Client: My target is a helix-turn-helix domain-containing protein from Paenibacillaceae, possibly just one domain of it: MSDRIYVKFYVDAVRSGLVADMGAERFQTLAVIASYMDANGRCFPSQETIAAALGIRRENANKRVKSLLAYKWRGRPVVTAERRRGRTEYTIDTEICFGMF

The starting design is a 63-residue minibinder: MSNRELLNLFMSGAEMITTLARMWRRGELSGEERRDVEEAFEHFEEAANIIFRIRARRMREES

The two are predicted to dock like this:
Amino acid sequence: MSDRIYVKFYVDAVRSGLVADMGAERFQTLAVIASYMDANGRCFPSQETIAAALGIRRENANKRVKSLLAYKWRGRPVVTAERRRGRTEYTIDTEICFGMF
Amino acid sequence: MSNRELLNLFMSGAEMITTLARMWRRGELSGEERRDVEEAFEHFEEAANIIFRIRARRMREES
């Protein structure tokens, strides 16, 4: 098992004003999704997994995820989602808040 | 401490640093204070990365 597969946070997200603009709920949701990032920057947590990680009910996690997916910083999404093979695949923009080591 | 509690710890630190970043962006700090805050950004980044490293190892062990 390799330590190279873990999330790195870029403090420039705070310094630039992105975290303040995104708001705490979206930022927390992004951090949860990013925690499940694989080597290709793809994340597959279920809505139940996200809810459990946030400590909230599934309905509320779903609302937070929708809000995050609609969010754009300088015209760019911070995370995108795609329905593939009956599941949701999230793709994190690894240049903004969270990347891989 | 649970992986959720570690995430909440990171979020608490991020809130603190976000307040400092607002002052820093708005020019509300003296030259000495600006340098101190810039140092705090670097320390927070290091601490945040340690938190995520701990969480990643725990998630792997829990599988």

How does it sit?

Consultant: Nothing here has been made or tested; structures and binding outcomes alike are computed. The binder uses two helices. The first lays Phe10 and Met11 against the target's Phe27 and its surroundings. The second runs along the target's Val7 to Val11 stretch, with salt bridges to its Arg15 and Asp3. This design begins as the current lead.

Client: The first trial combines Ala21Ile and Glu45Arg. Ala21 touches the target's Val14, while Glu45 rests on its Val11 and hydrogen-bonds to that backbone. How would this fare against the current lead?

Consultant: Far worse, by prediction, with no reliable binding pose. Both side chains grow and one reverses charge, so either could be responsible.

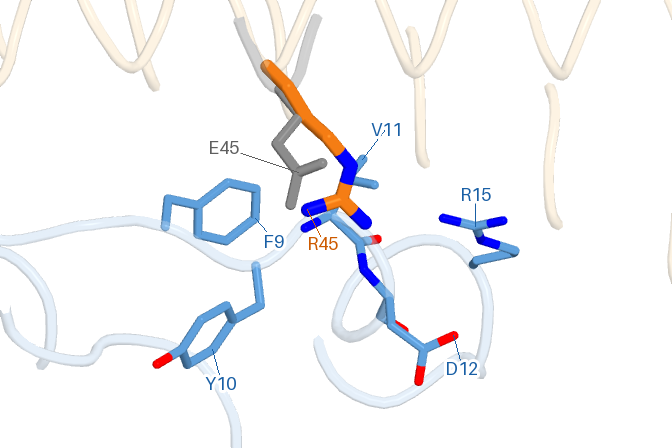
Glu45Arg overlaid on the earlier pose near target Phe9, Val11 and Arg15, with the old side chain gray, the new one orange and target residues blue. Throughout, dashed lines are the polar contacts of just the one model drawn; the discussion ignores those that don't recur across predictions.

Client: Are Glu45Trp and Arg60Lys tolerated without loss of affinity? Glu45 sits on target Val11, and Arg60 pairs with target Asp3.

Consultant: No, predicted affinity falls. The binder adopts a different pose, with Trp45 against the target's Lys8, Phe9, Phe27 and Ala31, and Lys60 without a lasting partner. The bulky ring may force that rearrangement, but the lost salt bridge could also matter.

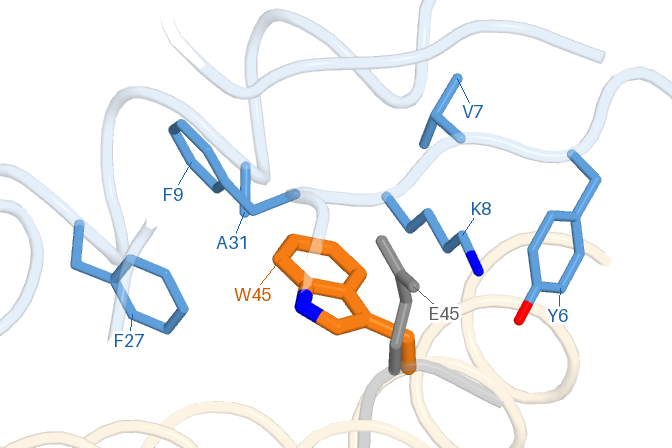
Glu45Trp near target Lys8, Phe9, Phe27 and Ala31, with the old binder overlaid on the new pose.

Client: Is Phe10Tyr with Phe44Met a downgrade? Both phenylalanines touch target Phe9, and Phe10 also meets its Phe27 and Phe98.

Consultant: Yes, a large predicted downgrade, with no dependable pose. This aromatic cluster may dislike the added hydroxyl, the lost ring, or both.

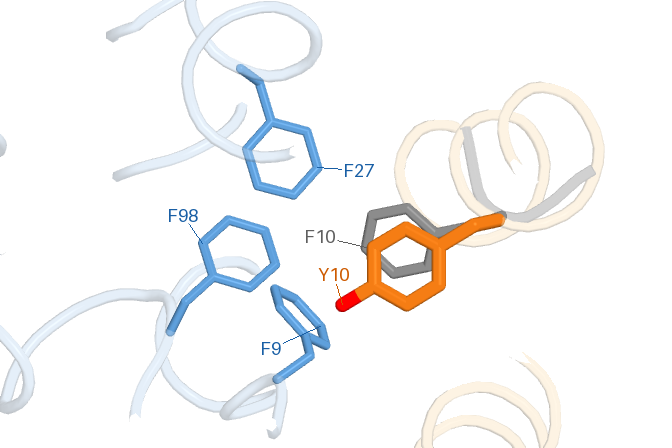
Phe10Tyr overlaid on the earlier pose among target Phe9, Phe27 and Phe98.

Client: Phe41 lies against the target's Val11 and Arg15. Is Phe41Gln a gain or a loss?

Consultant: A heavy loss in the model, which finds no convincing pose. A polar amide probably cannot replace the ring's broad nonpolar surface.

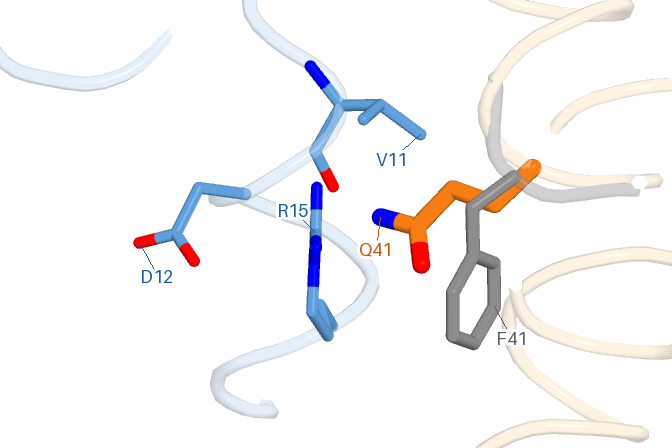
Phe41Gln overlaid on the earlier pose near target Val11, Asp12 and Arg15.

Client: What do Met11Ser and Ala14Tyr do to binding strength? Met11 contacts target Ala24, Phe27 and Gln28, while Ala14 only grazes that Phe27.

Consultant: Predicted strength drops sharply, and no trustworthy pose emerges. Serine may leave a hollow, or tyrosine may crowd the interface.

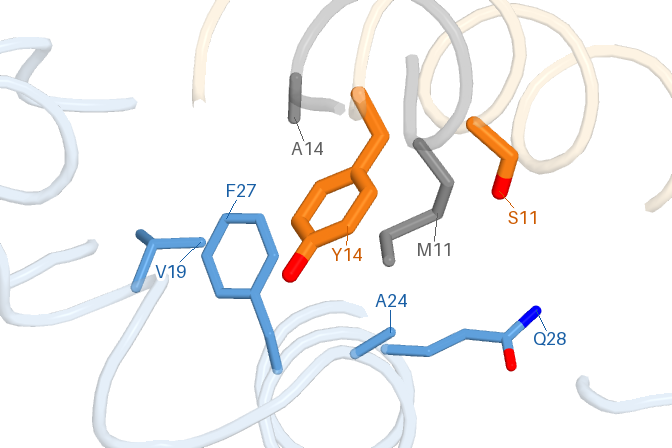
Met11Ser and Ala14Tyr overlaid on the earlier pose near target Ala24, Phe27 and Gln28.

Client: How would Glu45Ala fare, given Glu45's packing and hydrogen bond at target Val11?

Consultant: Likely better, by prediction, and it becomes the current lead. Ala45 nestles against the target's Phe9 and Val11, and the pose shifts. The binder's Leu7 now reaches target Val32 and its Phe10 reaches Ala31, though Phe10 leaves Phe9. The hydrogen bond to target Gln28 passes from Asn8 to Met11's backbone. A small, uncharged side chain seems to suit this nonpolar spot better than a carboxylate.

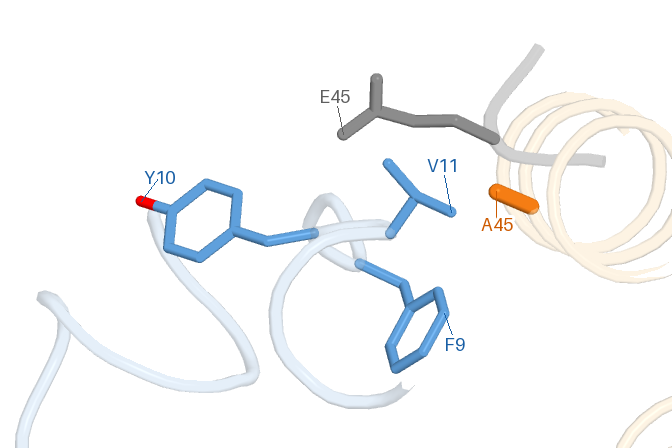
Glu45Ala beside target Phe9, Tyr10 and Val11.

Client: Are Met11Phe, Thr18Val and Trp24Phe tolerated together? Met11 now touches target Gln28 and Leu54, Thr18 meets its Val19, Gly23 and Ala24, and Trp24 brushes its Arg15.

Consultant: Yes, and predicted affinity improves, so all three enter the current lead. Phe11 keeps methionine's contacts and adds the target's Val32 and Ala53. Val18 keeps threonine's neighbors, while Phe24 has no persistent contact. Fuller nonpolar packing may explain the gain, though this trial cannot apportion credit.

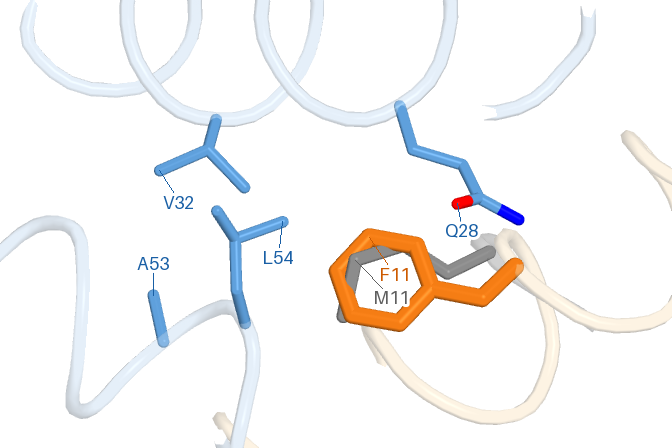
Met11Phe among target Gln28, Val32, Ala53 and Leu54.

Client: Arg53 leans on target Tyr6. Should Arg53Ile count as a downgrade?

Consultant: No, the prediction is essentially a lateral move, and the current lead stays. Ile53 also leans on Tyr6, suggesting that this contact needs no charge.

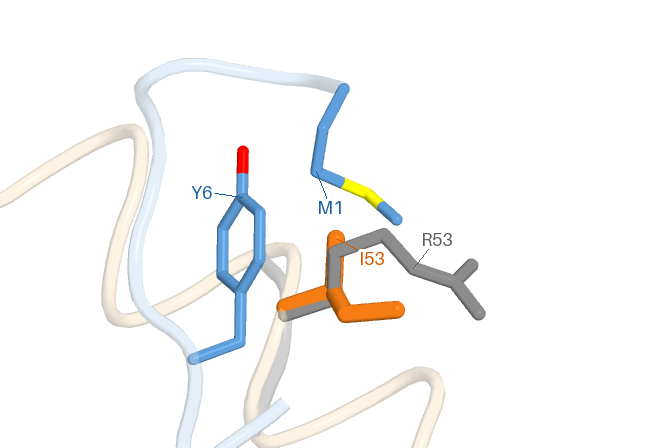
Arg53Ile near target Met1 and Tyr6.

Client: Is the reversal Phe11Met a gain or a loss? Phe11 touches target Gln28, Val32, Ala53 and Leu54.

Consultant: A predicted loss. Met11 keeps the other contacts but misses target Ala53, as the binder's Leu7 now does too. This isolates position 11 and supports phenylalanine, whose ring probably fills the site better.

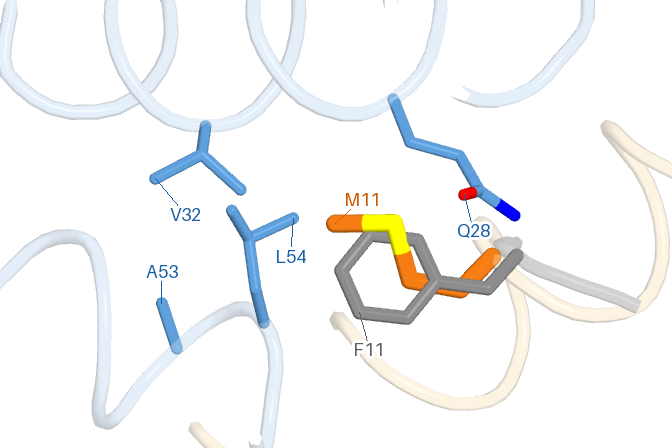
Phe11Met among target Gln28, Val32, Ala53 and Leu54.

Client: What is the impact of Phe41Tyr, Phe44Leu and Ala45Pro? Phe41 now touches target Val14, Phe44 its Phe9 and Phe27, and Ala45 its Phe9 and Val11.

Consultant: Computed binding weakens greatly, with no credible pose. Proline tends to disrupt helices, but either ring change could also contribute.

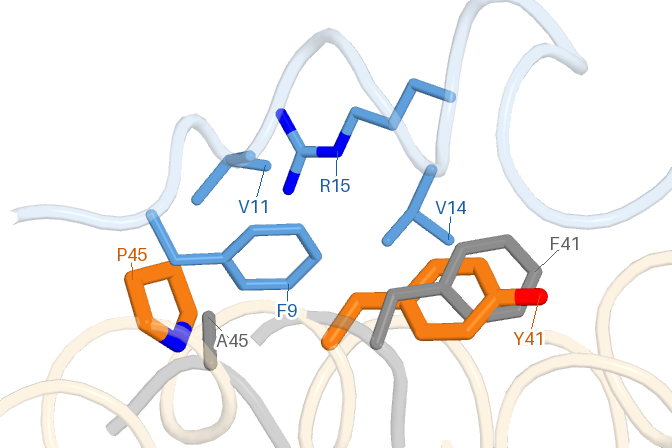
Ala45Pro and Phe41Tyr near target Phe9, Val11, Val14 and Arg15.

Client: How would Arg4Pro with Asn49Gln fare? Arg4 skims target Ala52, Ala53 and Gly55. Asn49 touches its Lys8 and Phe9 and hydrogen-bonds to the Phe9 backbone.

Consultant: Much worse, according to the prediction. Pro4 makes no lasting contact, while Gln49 bonds to the target's Val7 backbone instead and touches its Phe101. The longer amide may fit the strand poorly, though proline's share is unknown.

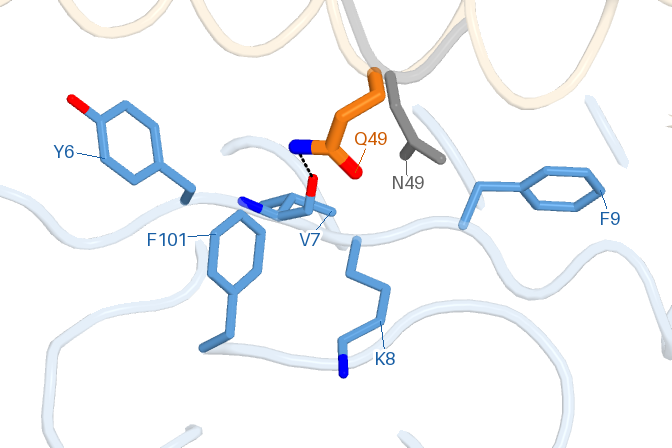
Asn49Gln near target Val7, Lys8, Phe9 and Phe101.

Client: Are Val18Ile and Asn49Asp tolerated? Val18 sits against target Val19, Gly23 and Ala24, and Asn49 against its Lys8 and Phe9.

Consultant: No, predicted affinity falls steeply and no pose is convincing. Extra bulk at 18 or new charge at 49 could be responsible.

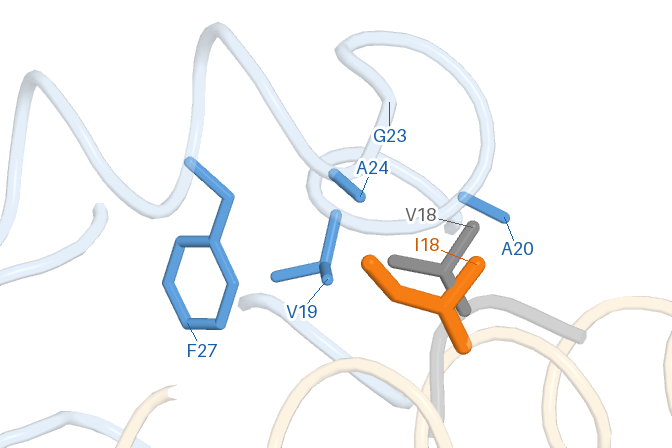
Val18Ile near target Val19, Ala20, Gly23, Ala24 and Phe27.

Client: Is Asn49Asp alone a downgrade, at that same site on target Lys8 and Phe9?

Consultant: Yes, a predicted downgrade, though milder than the pair, which suggests Ile18 adds its own cost. Asp49 retains the Lys8 contact and backbone bond but stops packing against Phe9. A neutral amide probably suits this strand better, even though the binder's Glu38 gains a salt bridge to target Arg15.

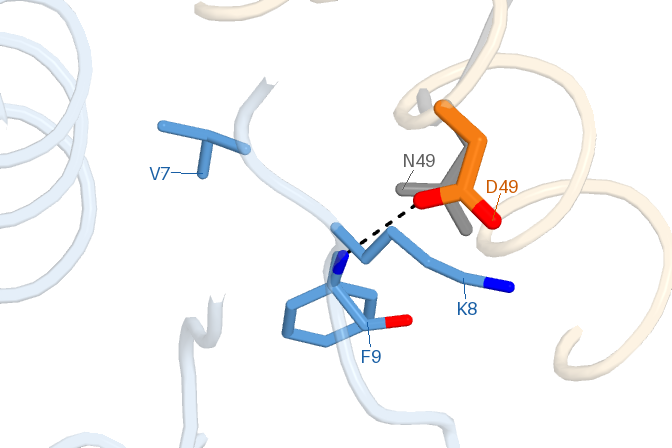
Asn49Asp beside target Val7, Lys8 and Phe9.

Client: Do Ala14Leu, Val18Thr and Phe24Gln make a gain or a loss? Ala14 touches target Phe27, Val18 its Val19, Gly23 and Ala24, and Phe24 nothing consistently.

Consultant: A large predicted loss, without a reliable pose. Earlier leads accommodate Thr18, so crowding by Leu14 is plausible, but no mutation is isolated.

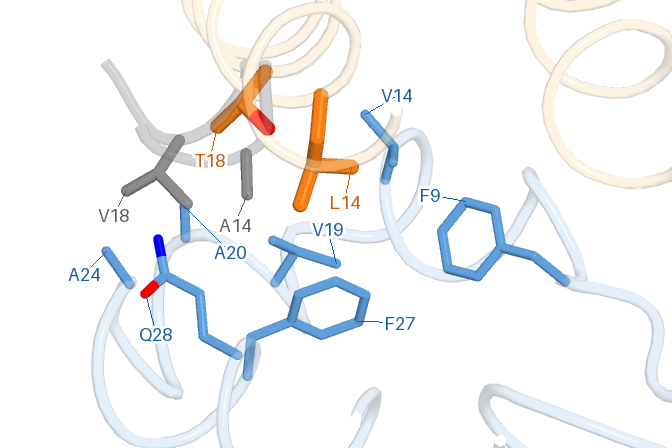
Ala14Leu and Val18Thr near target Val19, Ala24, Phe27 and Gln28.

Client: What do Leu7Trp and Ala56Gly do to binding strength? Leu7 touches target Ala53, and Ala56 its Tyr6.

Consultant: Predicted strength increases, and both join the current lead. Trp7 spans the target's Ala31, Val32, Ser35 and Ala53. Gly56 has no steady partner, and the binder's Arg55 loses a hydrogen bond to target Tyr36. The broad indole is the likelier source of the gain, though the mutations are not separated.

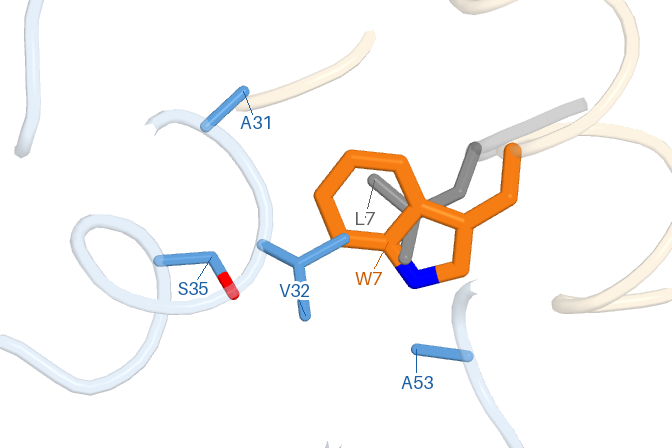
Leu7Trp against target Ala31, Val32, Ser35 and Ala53.

Client: Ala21 now rests on target Ala20. How would Ala21Val fare?

Consultant: Likely worse in predicted binding. Val21 still touches Ala20, but the binder's Arg22 stops packing there and its Val18 trades target Gly23 for Ala20. A branched side chain may disturb this close approach, although contacts gained elsewhere leave the explanation uncertain.

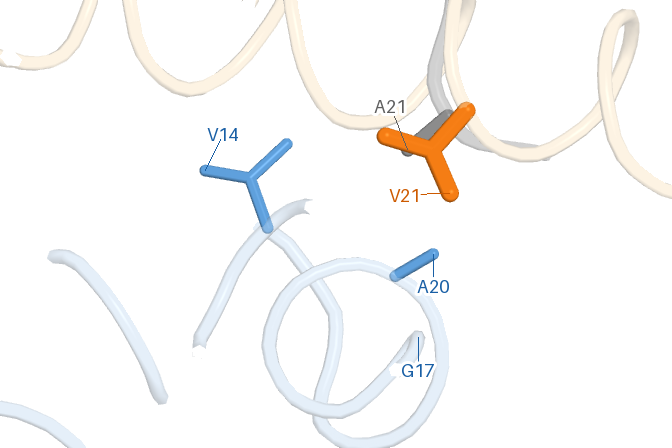
Ala21Val near target Val14, Gly17 and Ala20.

Client: Which design comes out best overall?

Consultant: The one carrying Leu7Trp, Met11Phe, Thr18Val, Trp24Phe, Glu45Ala and Ala56Gly. It is predicted to bind far better than the start, with a confidently modelled interface: MSNRELWNLFFSGAEMIVTLARMFRRGELSGEERRDVEEAFEHFAEAANIIFRIRGRRMREES

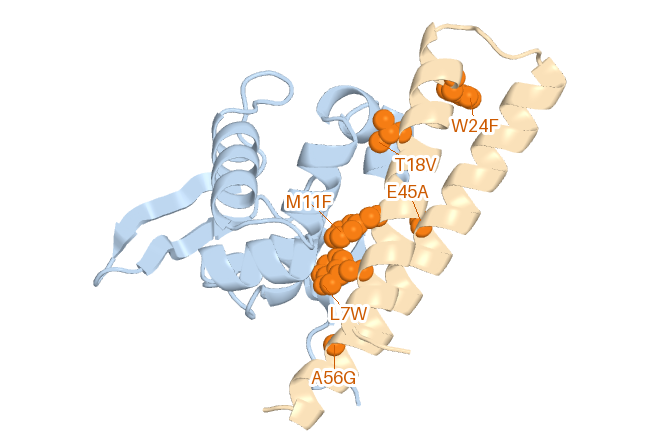
The final complex, with the target pale blue, the binder pale orange and side chains that differ from the start as orange spheres.

Client: So what does this target want from a binder?

Consultant: The predictions favor large aromatics at binder positions 7 and 11, covering the target's surface around Val32 and Ala53, with the firmer evidence for Phe11. They favor keeping Phe41 near target Val14, and Phe10 and Phe44 near target Phe27, although those last two are only changed in combinations.

Where the proteins appear to approach closely, small side chains are preferred: alanine at binder positions 45 and 21 and, less certainly, alanine at 14 and valine at 18. Binder position 49 favors asparagine, a short, neutral amide that bonds to the target's Phe9 backbone, while position 53 accepts arginine or isoleucine.

The predictions argue against bulk at the snug sites, acidic residues at 45 or 49, and glutamine in place of Phe41. Proline in either helix is also suspect, though it never appears alone.